# A nanobody against a glutaredoxin domain-containing protein

The starting design is a 124-residue nanobody that rests all three CDR loops on a glutaredoxin domain-containing protein from an Actinomycetes bacterium.

Target: MNNNYYIDSIILENCPYSIKAENLLKKHNIPINIITVDHDNKHKYKTSQINSFPQLYLKNKLKKDSLLLGGYDDLNYVFTKFKNKQITNKNITQFMNKYKWAKKPTLRLIQLINNNIYE

Starting nanobody: QVQLVESGGGLVQTGDSLRLSCAASGRTEEFLTMGWFRQAPGKERELVAAINVLDGDIYYADFAKGRFTISRDNAKNMLYLRMSSLKPEDTAVYYCAAKVKLLPPKKPENYDYWGQGTQVTVSS

Folding the sequences together gives this model.
Amino acid sequence: MNNNYYIDSIILENCPYSIKAENLLKKHNIPINIITVDHDNKHKYKTSQINSFPQLYLKNKLKKDSLLLGGYDDLNYVFTKFKNKQITNKNITQFMNKYKWAKKPTLRLIQLINNNIYE
Amino acid sequence: QVQLVESGGGLVQTGDSLRLSCAASGRTEEFLTMGWFRQAPGKERELVAAINVLDGDIYYADFAKGRFTISRDNAKNMLYLRMSSLKPEDTAVYYCAAKVKLLPPKKPENYDYWGQGTQVTVSS
Repeated sequence: MNNNYYIDSIILENCPYSIKAENLLKKHNIPINIITVDHDNKHKYKTSQINSFPQLYLKNKLKKDSLLLGGYDDLNYVFTKFKNKQITNKNITQFMNKYKWAKKPTLRLIQLINNNIYE
Repeated sequence: QVQLVESGGGLVQTGDSLRLSCAASGRTEEFLTMGWFRQAPGKERELVAAINVLDGDIYYADFAKGRFTISRDNAKNMLYLRMSSLKPEDTAVYYCAAKVKLLPPKKPENYDYWGQGTQVTVSS
């Protein structure tokens, strides 16, 4: 079921961009899981793909795979392009060419940020 | 102009299989979803199955699960509906439809283009 998708959010305490990301997701009632990291432990969350906070992932409750979205700027760009917008094949294809994300996770993200109204 | 033309309908018996075809022409590159709807006499038009043309994701109505298969041939701009284990309650006019916007696939009003329909009649 597509209603099993959520944004898994690894945020740093007192980080302005982590606060912005959390507020954006909560404002729009997006399903979210939050892992709050204190300053002493931030190095434990460094990966080869992302070394800053927040770290935002599209996840499914029933599956192990995930898509790294990036940080606040990446999340905000997705909202700017697709939240409450008229969405066409061309819009999606142009976005995918820029971000190099697979088709299915991209479509699930677009559905999720619009509260799954396309199902 | 976009045109959708269904074929393959007819009279069959309970338990038979039938394959419907829909030929799409015109500006089909704008399609985001294609689907099959059906309408029996005295009933509202209802979704049978839909396919997202970007990622191939498929939605089936509950009555269609396990019996019907939607598929698409990109090169030929063809949409298919294979119906198996047909029952008298499957008797309806079947319509091919397409939508160009990301909208819920179940609602007929979300679809921009429609075929004229093909009759399927399943006898006892």

Numbering is sequential along each chain. CDR1 sits by target N89 and I92, CDR2 reaches the helix bearing target K104 and L107, and CDR3 runs from target Q86 to the C-terminal E119.

Every structure here, and every verdict on binding, is computed rather than measured. Mutations are always in the nanobody, and each mutant is compared with the reference, the best design so far.

## The nonpolar contacts

L54 (CDR2) touches target N89, I92 and K103; L102 (CDR3) touches target I87 and Y118. If the starting design acquires L54G and L102H, which way does binding move?

Prediction: Sharply downward. No reliable pose emerges, plausibly because both leucines cover nonpolar surface that glycine and histidine cover poorly.

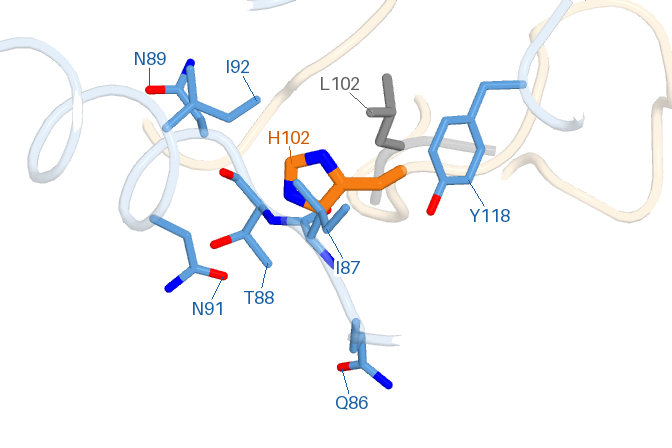
L102H near target I87 and Y118, overlaid on the earlier pose, with the old side chain gray, the new orange and target residues blue. These views use one predicted model apiece and draw its polar contacts as dashes; the discussion ignores those that don't recur across predictions.

F31 (CDR1) makes a backbone hydrogen bond to target N89, and P105 (CDR3) touches target E119. Do F31L and P105F push affinity up or down?

Prediction: Up. L31 keeps the bond, F105 lies against target M1 and E119, and binder L102 now reaches target L107. F105 also bonds backbone to backbone with target Y118, perhaps using the amide hydrogen proline lacks. Neither mutation is tested alone, and both enter the reference.

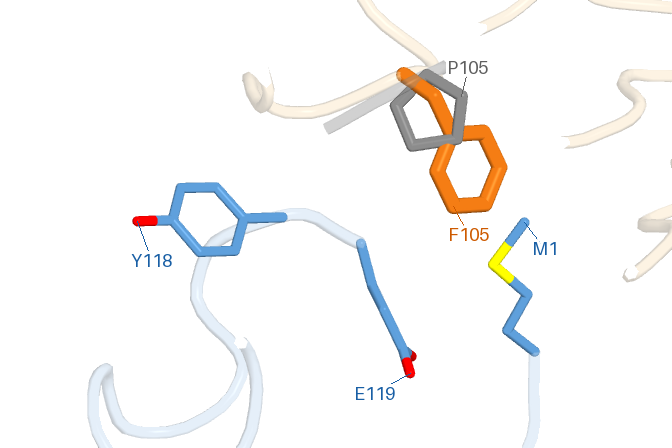
P105F beside target M1, Y118 and E119.

In CDR2, N52 grazes target L107 and L54 rests on target N89 and I92. Is the N52P, L54R mutant an improvement?

Prediction: No, a long step backward, with no trustworthy pose. Proline may distort the loop, and arginine brings charge to a partly nonpolar patch.

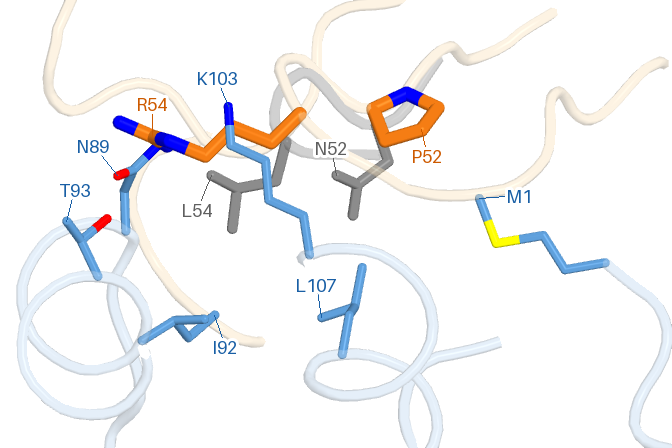
N52P and L54R near target N89, I92 and L107, overlaid on the earlier pose.

L102 touches target I87, L107 and Y118, and P104 (CDR3) leans on that same tyrosine. Where would L102A with P104Y take binding?

Prediction: Far downward, most likely. The model cannot place this mutant with confidence. Alanine may leave a gap, while tyrosine gives up proline's rigidity.

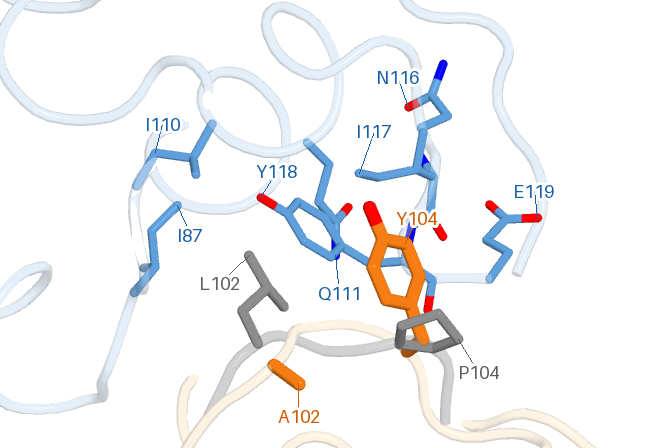
L102A and P104Y near target I87 and Y118, overlaid on the earlier pose.

What is your view of L102H with P104E, at those same contacts with target I87, L107 and Y118: affinity up or down?

Prediction: Steeply down, again without a dependable pose. Polar replacements probably suit this nonpolar surface poorly.

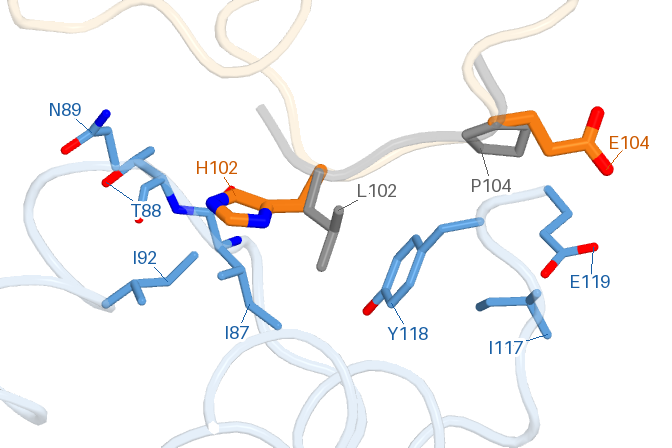
L102H and P104E near target I87, Y118 and E119, overlaid on the earlier pose.

## CDR3 and the neighbouring loops

K99 and P108, both in CDR3, have no lasting contact with the target. Does K99L with P108A improve on the reference?

Prediction: Yes, an improvement. Neither new residue makes steady contact, although binder L32 gains target T88. An effect on loop shape is possible, but the contacts leave the gain unexplained. Both mutations join F31L and P105F in the reference.

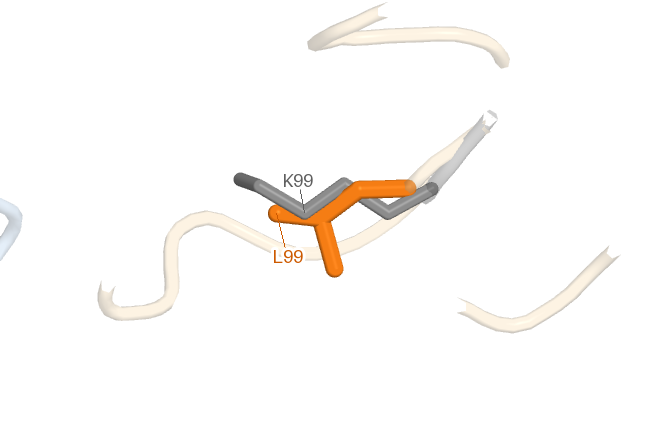
K99L, with no target residue close enough to draw.

L32 (CDR1) lies against target T88 and N89, and L54 against target N89 and I92. Suppose the reference acquires L32I and L54K: how does binding respond?

Prediction: It falls a long way, and no convincing pose remains. Isoleucine branches closer to the backbone and lysine adds charge; either could spoil the fit around target N89.

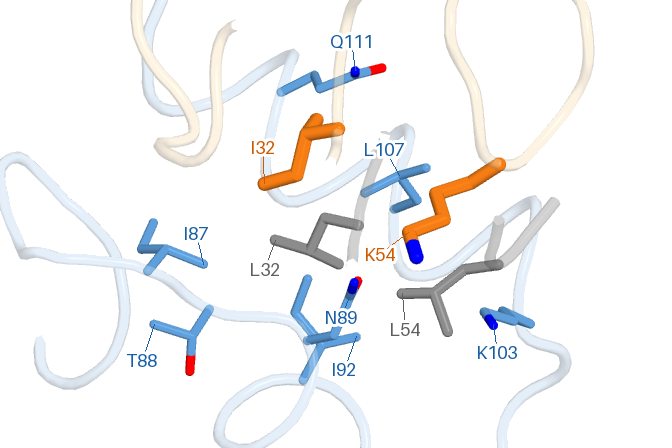
L32I and L54K near target T88, N89 and I92.

P104 touches target Y118, while F105 bonds to that residue's backbone and touches target E119. Would you expect P104R with F105Y to raise or lower affinity?

Prediction: Lower it greatly. The pose is unresolved. Tyrosine adds only a hydroxyl, so losing proline is a natural suspect, but the two effects cannot be separated.

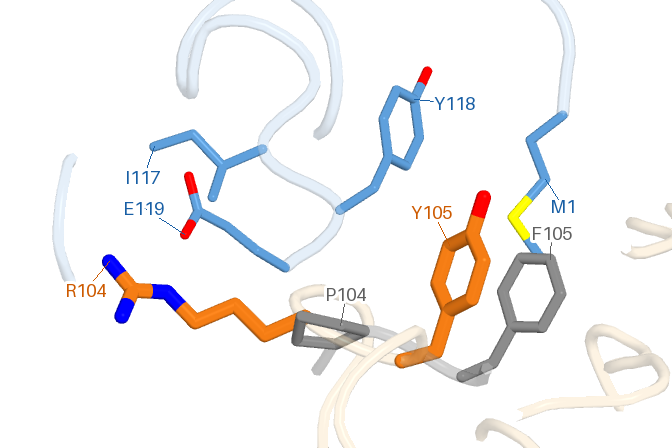
P104R and F105Y near target Y118 and E119.

## The helix face and the target's tail

L32 contacts target T88 and N89, and D55 (CDR2) contacts target K104 and L107. Is L32T with D55Q an advance?

Prediction: No, a large setback. Q55 hydrogen-bonds to target R108 and Q111, but T32 only brushes target I87 and the nanobody shifts. Its contacts from L31, L54 and K101 to target N89, I92 and Q86, respectively, disappear. The new bonds apparently cannot compensate.

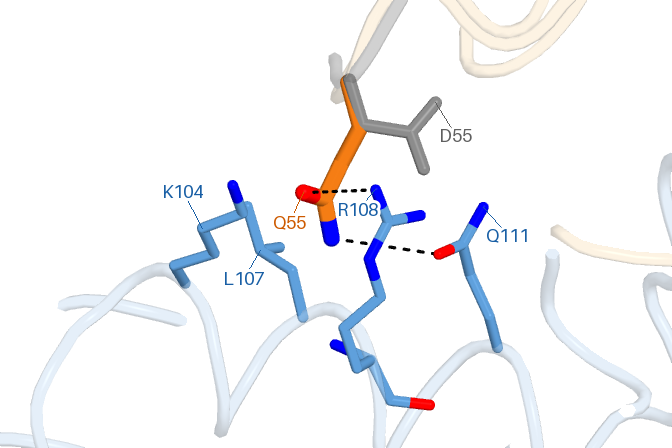
D55Q near target K104, L107, R108 and Q111, with the old binder overlaid on the new pose.

D55 sits on target K104 and L107, and P104 on target Y118. With D55Y and P104A, which direction does binding take?

Prediction: Downward, though less drastically. Y55 keeps both contacts, while A104 only skims target I117, Y118 and E119. Weaker packing, or the loss of negative charge beside a lysine, could be responsible.

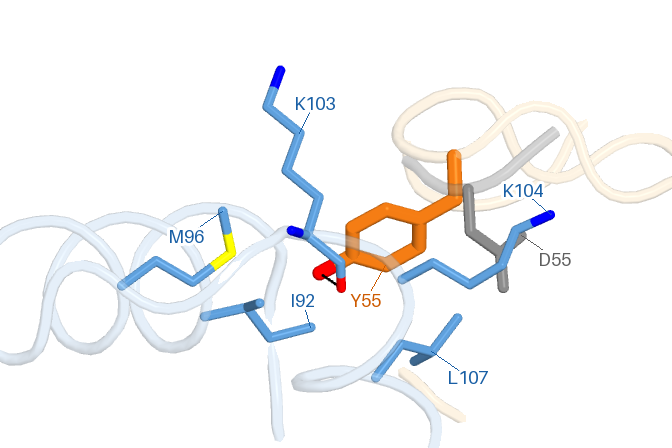
D55Y near target K103, K104 and L107.

E29 (CDR1) grazes target N89, and F105 holds target Y118 and E119. How do you think E29T with F105S affects affinity?

Prediction: It drops markedly. T29 has no stable contact, and S105 still bonds to target Y118 but leaves E119. The pose moves, gaining target I110, Q111 and N114 while CDR1 and CDR2 lose contacts. The phenyl ring may help hold the original orientation.

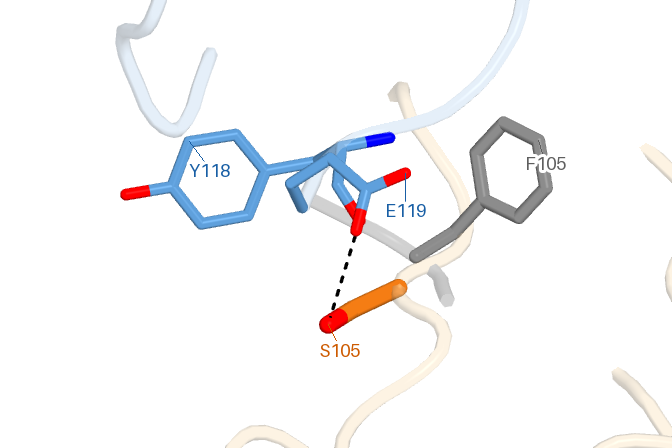
F105S beside target Y118 and E119, with the old binder overlaid on the new pose.

D57 (CDR2) lightly touches target N2 and K104, and P104 rests on target Y118. Does the D57E, P104R mutant beat the reference?

Prediction: No, it falls far behind. E57 forms a salt bridge with target R108 and R104 bonds to the backbone of target Y118, while binder D55 loses target K104. Proline's shape may matter more than these additions.

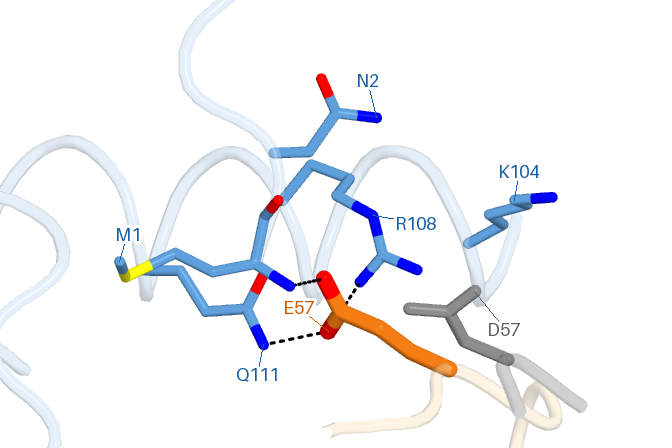
D57E near target N2, K104 and R108.

## Around target N89 and E119

L32 and L54 flank target N89, also touching target T88 and I92, respectively. If they undergo L32G and L54I, where does binding go?

Prediction: Well downward. G32 loses steady contact, and I54 trades target I92 for L107. Binder K106 gains a salt bridge to target E119, seemingly too little to offset the lost packing.

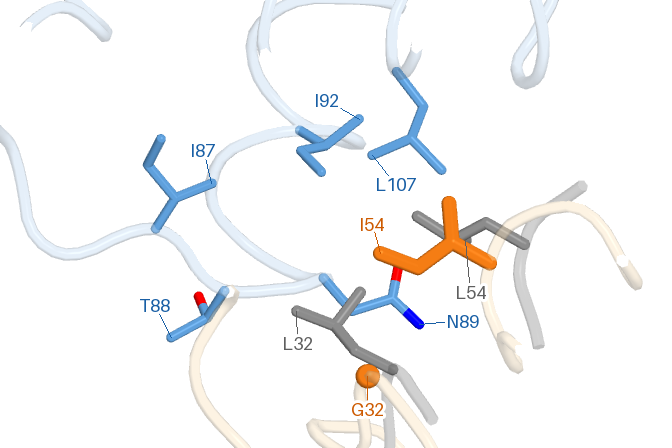
L32G and L54I near target T88, N89, I92 and L107.

K101 (CDR3) lies against target Q86, and F105 against target E119. Up or down for affinity with K101D and F105W?

Prediction: Down, by a lot. D101 merely brushes target I87 and T88. W105 touches target M1 and E119 but lacks the backbone bond to target Y118, perhaps because its larger ring displaces the loop.

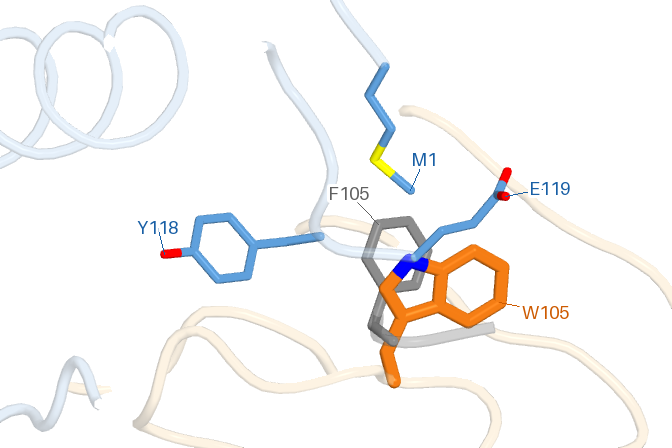
F105W beside target M1, Y118 and E119.

L31 and F105 make backbone hydrogen bonds to target N89 and Y118, respectively. Is L31I with F105R a better design?

Prediction: No, a much poorer one. R105 forms a salt bridge with target E119, but both backbone bonds vanish, a likely cost. Binder D57 also comes near target E119, where like charges may repel.

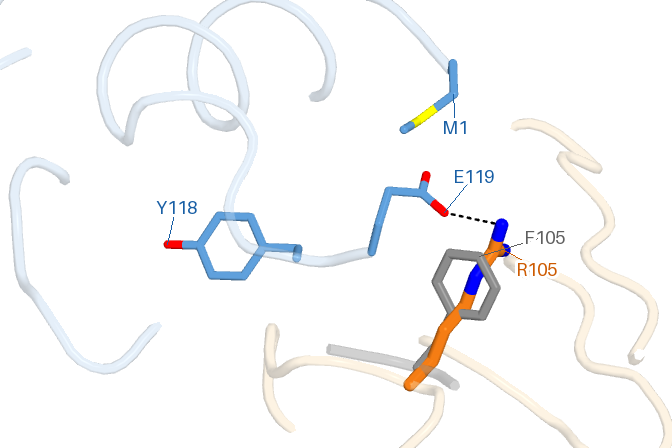
F105R beside target M1, Y118 and E119.

L54 covers target N89 and I92, while V100 (CDR3) grazes target I87, T88 and N89. What would L54V with V100A do to binding?

Prediction: Weaken it considerably. V54 touches target K103 instead, and A100 only grazes target T88. Valine appears to lack leucine's shape and reach.

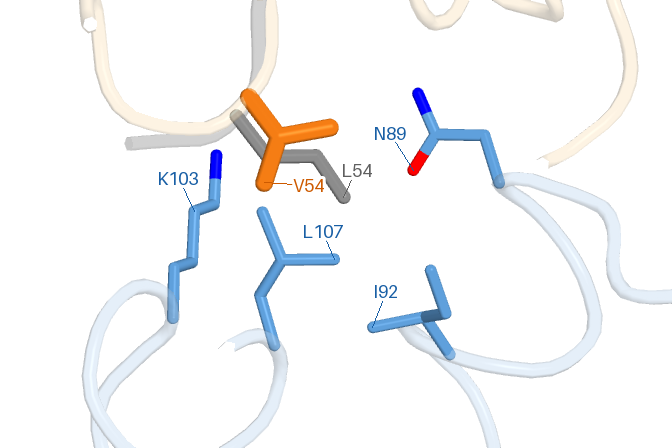
L54V near target N89, I92, K103 and L107.

L32 rests on target T88 and N89, and N52 skims target L107. Would you say L32S with N52V sends affinity up or down?

Prediction: Far down. V52 makes the same faint contact and S32 has no steady one, which points to the missing leucine without proving it.

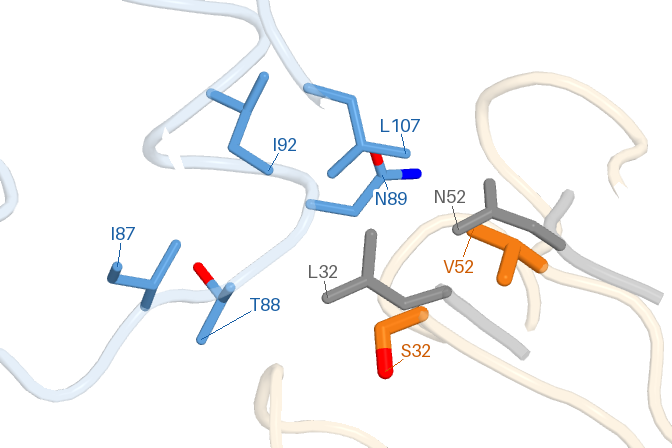
L32S and N52V near target T88, N89 and L107.

## What this target wants

The best design carries F31L, K99L, P105F and P108A. It is predicted to bind far better than the start, with moderate confidence in its interface.

Final nanobody: QVQLVESGGGLVQTGDSLRLSCAASGRTEELLTMGWFRQAPGKERELVAAINVLDGDIYYADFAKGRFTISRDNAKNMLYLRMSSLKPEDTAVYYCAALVKLLPFKKAENYDYWGQGTQVTVSS

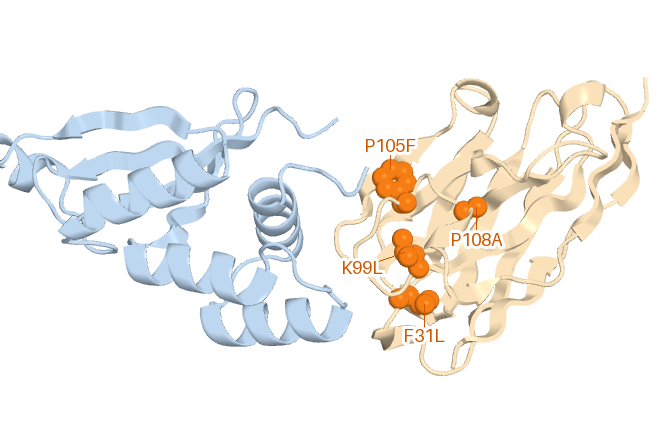
The final complex, target pale blue and nanobody pale orange, with side chains that differ from the start as orange spheres.

Because mutations come in pairs, each position's preference is an inference. The predictions favor leucines at binder 32 and 54, around target T88, N89 and I92, and at binder 102, against target I87, L107 and Y118. At the target's tail they favor rigid P104 and aromatic F105. Backbone hydrogen bonds from binder L31, L102 and F105 to target N89, I87 and Y118 accompany this packing.

They also favor keeping binder D55 beside target K104 and binder K101 beside target Q86, along with L99 and A108 away from the contact surface.

They disfavor shrinking the three packing leucines, making them polar or charged, or substituting β-branched residues at binder 31, 32 or 54. Replacing P104, or exchanging F105 even for another aromatic, also fares badly in every pair tried, and new salt bridges do not rescue mutants that give up these contacts.